Engineer: The site on this bacterial DUF86 domain-containing protein mixes nonpolar side chains with histidines and charged groups, so a minibinder must cover greasy surface while satisfying its polar neighbours.

The target is: MIAATPIRERLLEIEANARLLAELRATPVEAFVREPKVYKLAERCFQVAIECMIDVADHLIAERGWPRPESGHEALRTLGAQGVLPLSFAERIAPMAGLRNLLVHGYMAIDRRKLHSHLSRVEDFREFIRHVEAYLAASP

The starting binder is: RNEIADKIAKLYGEFAKKHRGGDIEEAEMRADASLYDLYTSPKFRERELEAFTEEEKEEIVKLVEEFFELAKQ

Computed backbone of the complex, before any changes:
């Protein structure tokens, strides 16, 4: 039996940050790159949302006794391999672990224009939530 | 430095589409997200570039190393 409450708390956090990112997506790229309140918020929202996705994956892996991943990439790919996520979707989102690593390590700041382009991927967070919720409903 | 990052994304996208198919813009975004791990993790690098030829791998790795060397200046 999976203890679902900690997972659902993290899913709520993903949704909250994805909602903020969706709002920031409306910002024209030229304004985005010049406004620290905007691009720093986007950086933080990406970091938190991605960390929560990896935390959800780690929690499911631990609860199911699946092999322990060595990275956030592997954690997300394991959800694909175990049927929590479609395989193609898991492969598409696994690189987000890399984006989180880039953002966390600060001194190698991502290009703000490229960060803005990642706002097109906000729906991936919502799709992750839907798959995990469906999995939990089918596996109480 | 941005010019090098753009070149990495473009070449990776071309190589990824050639060997794995799929959308080139998605591959370019994947390359952008992977820069830190391509630079710092030999294990990630080996897995991520597995489908590429040795010449293609060498080209990507050289540019990634150049990108981060300039960041140290």
């Amino acid at each position: 039996m999976i203890a679902a409450t900690p997972i659902r708390e993290r899913l709520l956090e993903i949704e909250a940050n994805a909602r903020l990112l969706a709002e920031l997506r409306a910002t024209p790229v030229e304004a985005f790159v010049r406004e620290p309140k905007v691009y720093k918020l986007a950086e933080r929202c990406f970091q938190v949302a991605i960390e929560c996705m990896i935390d959800v994956a780690d929690h499911l892996i631990a609860e199911r006794g699946w092999p322990r991943p060595e990275s956030g990439h592997e954690a997300l790919r394991t959800l694909g391999a175990q049927g929590v996520l479609p395989l193609s979707f898991a492969e598409r989102i696994a690189p987000m672990a890399g984006l989180r690593n880039l953002l966390v390590h600060g001194y190698m700041a991502i290009d703000r224009r490229k960060l803005h382009s990642h706002l097109s991927r906000v729906e991936d967070f919502r799709e992750f939530i839907r798959h995990v919720e469906a999995y939990l409903a089918a596996s109480p | 430095r941005n010019e090098i990052a753009d070149k990495i994304a473009k070449l990776y996208g071309e190589f990824a589409k050639k060997h794995r198919g799929g959308d080139i813009e998605e591959a370019e975004m994947r390359a952008d997200a992977s820069l830190y791990d391509l630079y710092t993790s030999p294990k990630f690098r080996e897995r991520e570039l597995e489908a590429f030829t040795e010449e293609e791998k060498e080209e990507i790795v050289k540019l990634v190393e150049e990108f981060f060397e300039l960041a140290k200046q």

Analyst: All structures and binding changes here are computational predictions, not observations. Each variant is built on the running best and compared with it.

Engineer: What does A33R do, in binder helix 2?

Analyst: It is predicted to be neutral and is not kept. Arginine retains alanine's contacts with target P95 and L99, including the backbone hydrogen bond to L99. It also hydrogen-bonds to target H118, for no apparent gain.

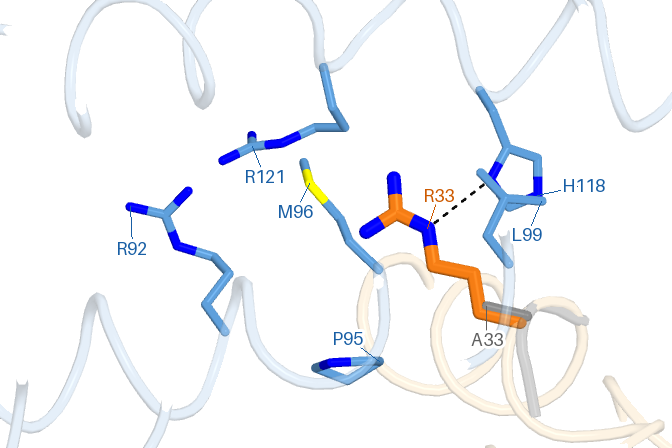
A33R near target P95, L99 and H118, with the old side chain gray, the new one orange and target residues blue. Throughout, dashed lines are the polar contacts of just the one model drawn; the text goes by what most predictions agree on, which may be fewer bonds.

Engineer: And D32Y, next door?

Analyst: That is predicted to weaken binding greatly. Binder D32 lies against target K114 in a salt bridge, whereas the variant has no reliable placement. Losing the charge pair or adding bulk could be responsible.

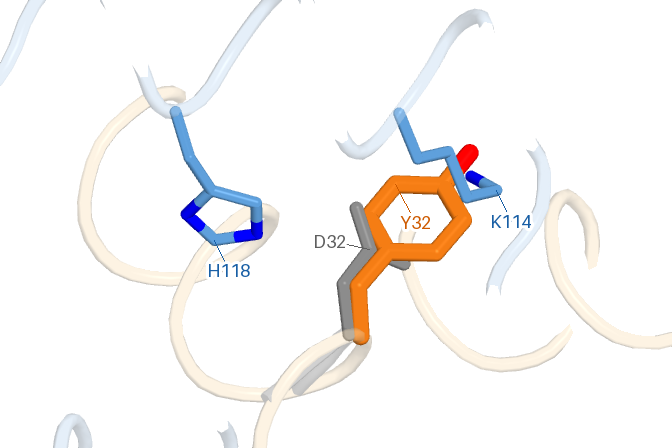
D32Y laid onto the earlier design's pose, beside target K114 and H118.

Engineer: What about S34N, on the same helix?

Analyst: It ranks far higher and becomes the running best. Serine has no steady partner, while asparagine hydrogen-bonds to target H73 and rests on P95, probably thanks to its longer reach. Binder D37 gives up its hydrogen bond to that histidine, and binder R1 gains one to the backbone of target M108.

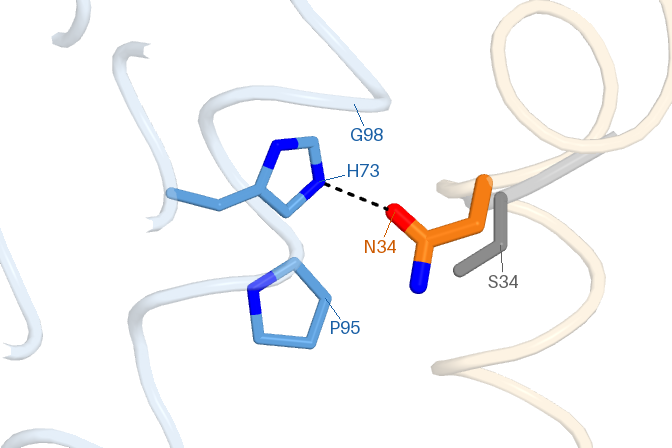
S34N with target H73, P95 and G98.

Engineer: How does A5L fare, in helix 1?

Analyst: It ranks far lower. Alanine only grazes target K114, and with leucine the binder's position becomes uncertain. So slight a contact doesn't explain the drop.

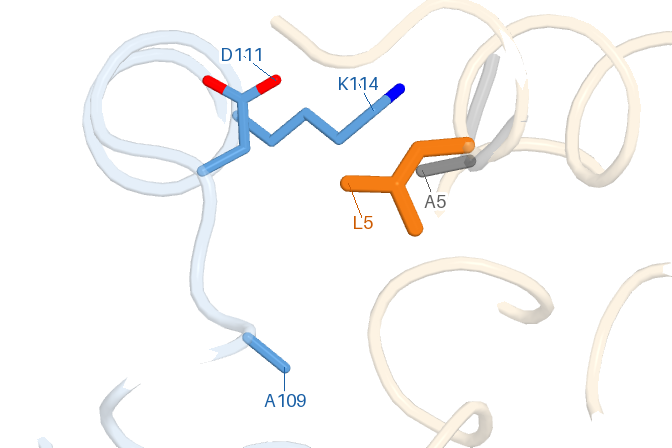
A5L superimposed on the earlier design's pose, near target A109, D111 and K114.

Engineer: What happens with A33E?

Analyst: It is predicted to be strongly deleterious. Glutamate leaves target P95 for G98 and hydrogen-bonds to H118 and, through the backbone, Y107. The binder shifts, losing the links from its R1 and D6 to target M108 and K114. A carboxylate may be costly to bury on this largely nonpolar patch.

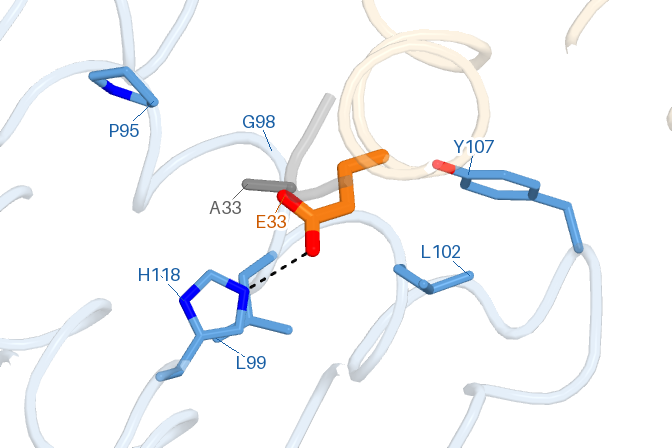
A33E among target P95, G98, L99, Y107 and H118.

Engineer: And D32Y/Y36R/D37S, all in helix 2?

Analyst: Binding is predicted to weaken sharply, with no dependable pose. In the running best, D32 pairs with target K114, Y36 covers target N101, L102 and H105, and D37 hydrogen-bonds to target N101. D32Y already fares badly alone, but the others may contribute.

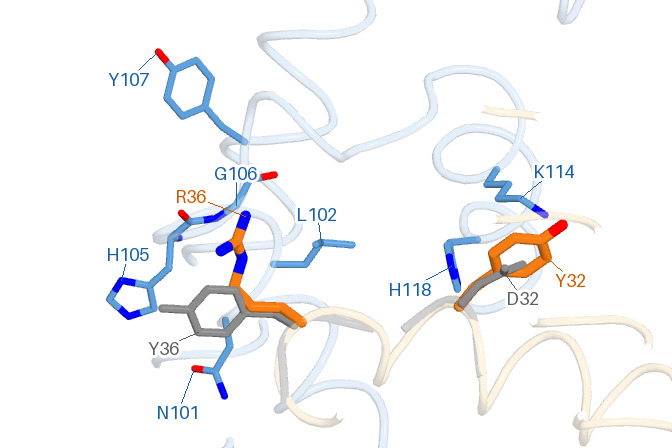
D32Y/Y36R laid onto the earlier design's pose, with target N101, L102, H105 and K114.

Engineer: What of A33I/Y36L/F44T?

Analyst: This variant ranks far lower and cannot be placed reliably. It puts a branched side chain where alanine meets target P95 and L99, and removes the rings of binder Y36 and F44, the latter lying against target H73 from helix 3. Crowding and lost aromatic contact are both plausible causes.

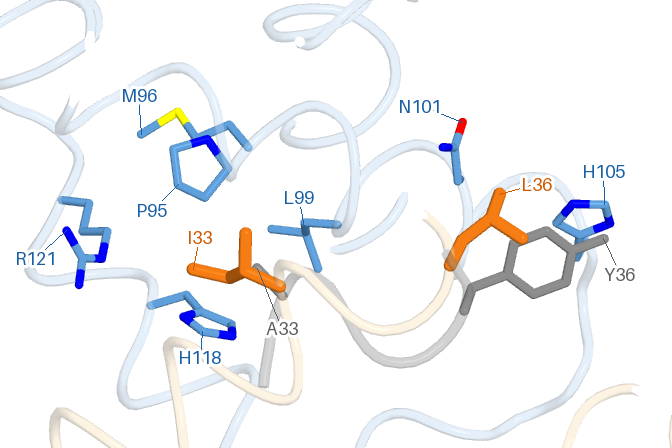
A33I/Y36L with target P95, L99, N101 and H105.

Engineer: How about K43R, in helix 3?

Analyst: It is predicted to weaken binding. Lysine forms a salt bridge with target E70, and arginine pairs with both E70 and E74, so the contacts don't account for the loss. Lysine stays.

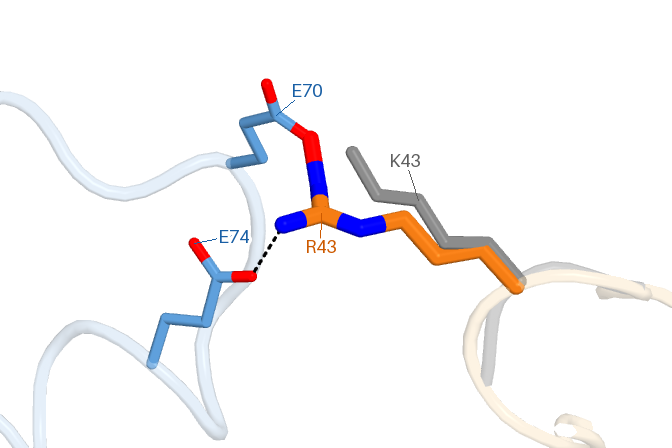
K43R beside target E70 and E74.

Engineer: And A33L/R47K/F68V?

Analyst: That ranks lower. Leucine keeps alanine's contacts and reaches target H118, but binder position 47 loses its salt bridge to target E74, and position 68 in helix 4 lets go of target A109. Binder R1's hydrogen bond also disappears. These losses may outweigh anything leucine offers.

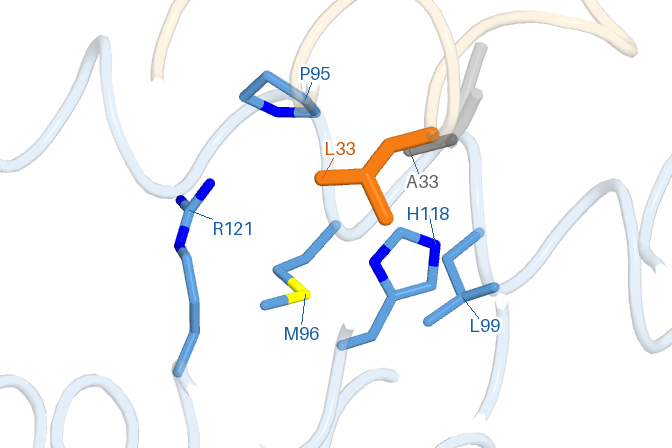
A33L with target P95, M96, L99 and H118.

Engineer: What does F67Y do, in helix 4?

Analyst: Predicted binding is essentially unchanged, and phenylalanine stays. The ring moves from target A109 to M108, while binder F68 loses touch with target A109. This looks like an even trade of contacts.

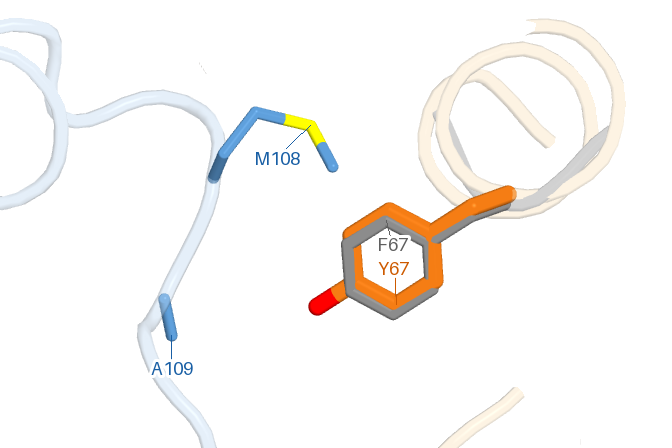
F67Y beside target M108 and A109.

Engineer: What about N2Q/A33G/E48A?

Analyst: It is predicted to be highly deleterious, leaving the pose unresolved. Binder N2 and E48 only brush target D111 and R77, respectively. Glycine removes the methyl facing target P95 and L99 and may loosen helix 2, making it a suspect, though it isn't isolated.

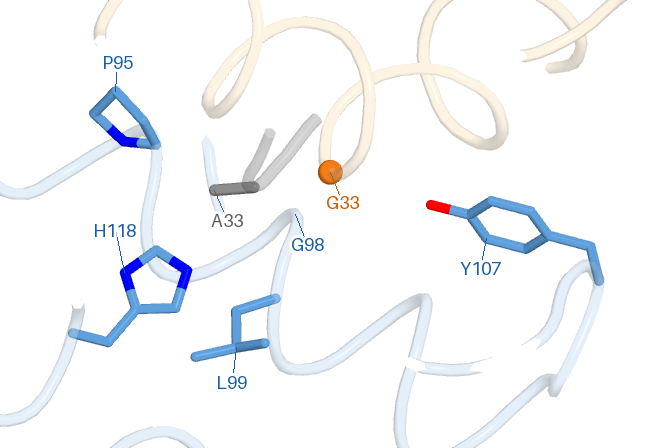
A33G near target P95, G98 and L99.

Engineer: And N2Q/A33M/A71V?

Analyst: That is predicted to strengthen binding, and all three carry forward. Methionine retains alanine's contacts and extends to target M96 and H118. Glutamine settles against target D111, and valine, in helix 4, against target M108 and A109, where their predecessors hardly reach. Fuller packing plausibly offsets the lost salt bridge from binder R47 to target E74, but no single substitution earns the credit.

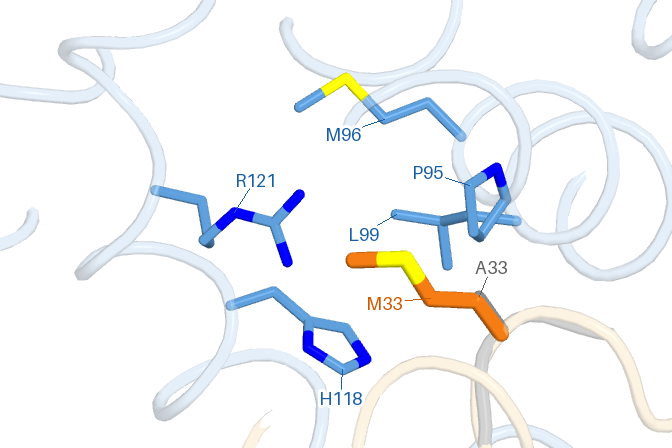
A33M among target P95, M96, L99 and H118.

Engineer: How does F44S/R47Q/V71P compare?

Analyst: It ranks far lower. Serine loses phenylalanine's contact with target H73, and proline, which may also disturb helix 4, loses valine's with target M108 and A109. Glutamine replaces a like-charge approach to target R77 with a hydrogen bond, and binder E48 pairs with that arginine, apparently without making up the difference.

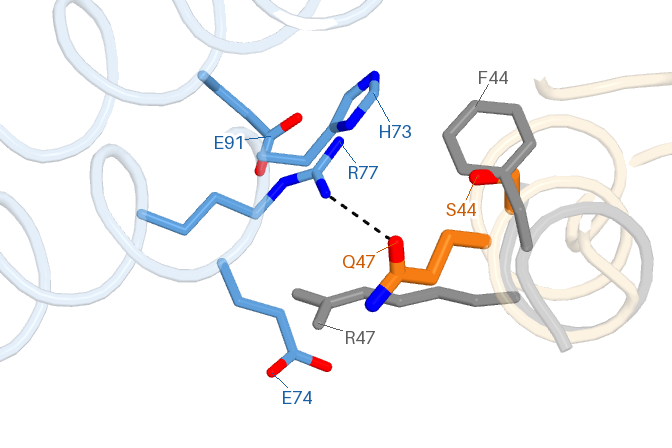
F44S/R47Q with target H73, E74, R77 and E91.

Engineer: What happens with R1Y/R30F/Y36H?

Analyst: Binding is predicted to weaken greatly. Binder position 1 keeps its hydrogen bond, and histidine meets the same target residues as Y36, though with a smaller ring. Phenylalanine stays on target P95 but forfeits R30's salt bridge and hydrogen bond to target E91, one possible cause. Binder N34 also slips off target P95.

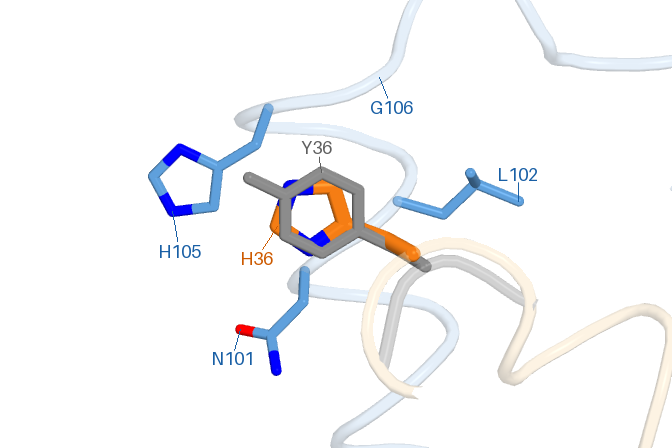
Y36H against target N101, L102, H105 and G106.

Engineer: And D37E?

Analyst: It is predicted to be strongly deleterious. Glutamate still touches target H73 and hydrogen-bonds to N101, now lying against it too. The contacts offer no explanation, although the longer chain might fit with strain.

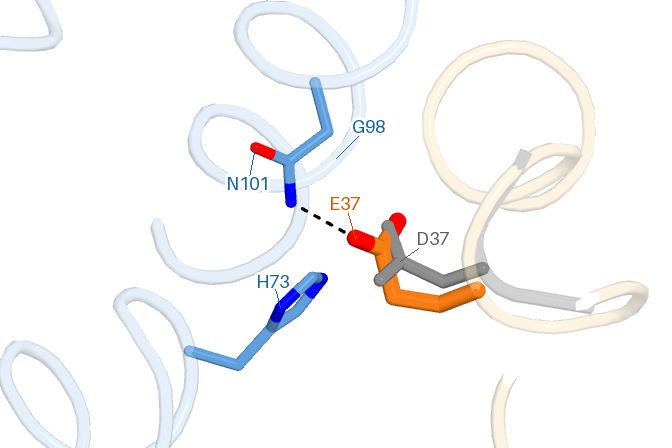
D37E with target H73, G98 and N101.

Engineer: What does A5L do on the present running best?

Analyst: Here it ranks higher and is kept. Where alanine skims target K114, leucine leans on target D111. Binder Q2 leaves that aspartate, binder D6 no longer holds a like charge near it, and binder R30 loses its hydrogen bond to target E91's backbone. Reduced repulsion may help. The same substitution ranks far lower without N2Q/A33M/A71V, so its effect depends on the background.

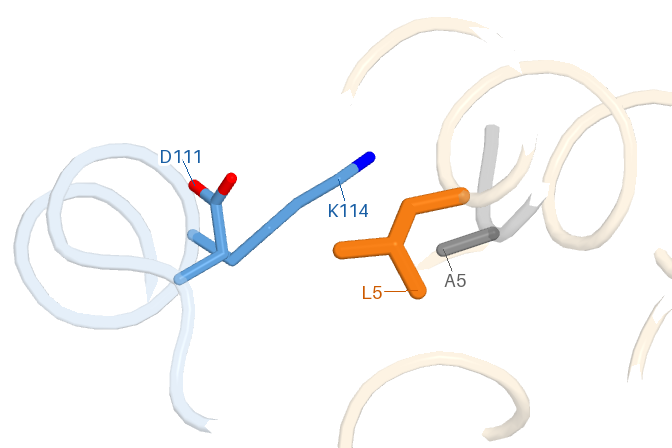
A5L beside target D111 and K114.

Engineer: And R1K/M33E/F68I?

Analyst: That ranks far lower, with no trustworthy placement. It alters the residues contacting the backbone of target M108, the patch around L99, and A109. Glutamate at binder position 33 is the likeliest culprit, given A33E, but the effects aren't separated.

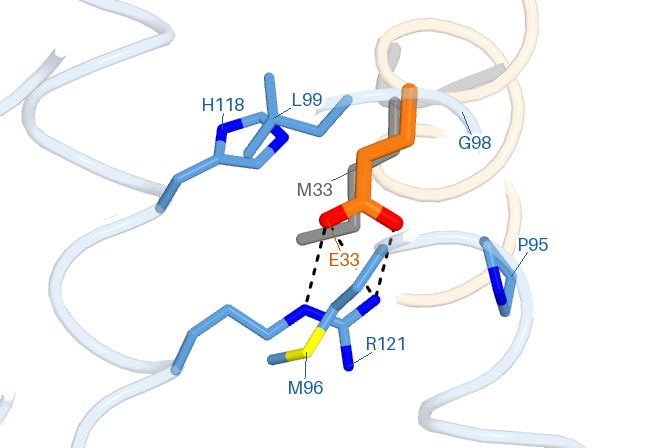
M33E among target P95, M96, L99 and H118.

Engineer: Which design is best overall?

Analyst: The one carrying N2Q/A5L/A33M/S34N/A71V, which ranks far higher than the start and has a confidently predicted interface.

Its sequence is: RQEILDKIAKLYGEFAKKHRGGDIEEAEMRADMNLYDLYTSPKFRERELEAFTEEEKEEIVKLVEEFFELVKQ

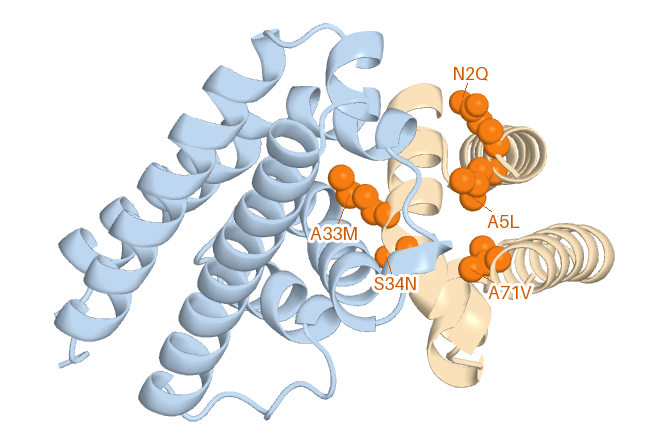
The final complex, target pale blue and binder pale orange, with side chains that differ from the start as orange spheres.

Engineer: So what does this target want from a binder?

Analyst: The predictions favor an interface centred on binder helix 2. Asparagine at 34, reaching target H73 and P95, is the clearest single gain. Methionine at 33 suits the patch of target P95, M96 and L99, though its support comes from a combination. Short acidic side chains are preferred at binder 32 and 37, facing target K114 and N101, and lysine at 43, facing target E70.

Combined substitutions suggest, less firmly, keeping binder R30 for target E91, binder Y36 and F44 as aromatic contacts, and binder F68 and V71 as nonpolar cover near target A109. Leucine at binder 5 helps only in the later background. The predictions disfavor glutamate at 33 or 37 and tyrosine at 32, and probably glycine or proline within the contacting helices. An extra salt bridge or hydrogen bond does not by itself promise stronger predicted binding.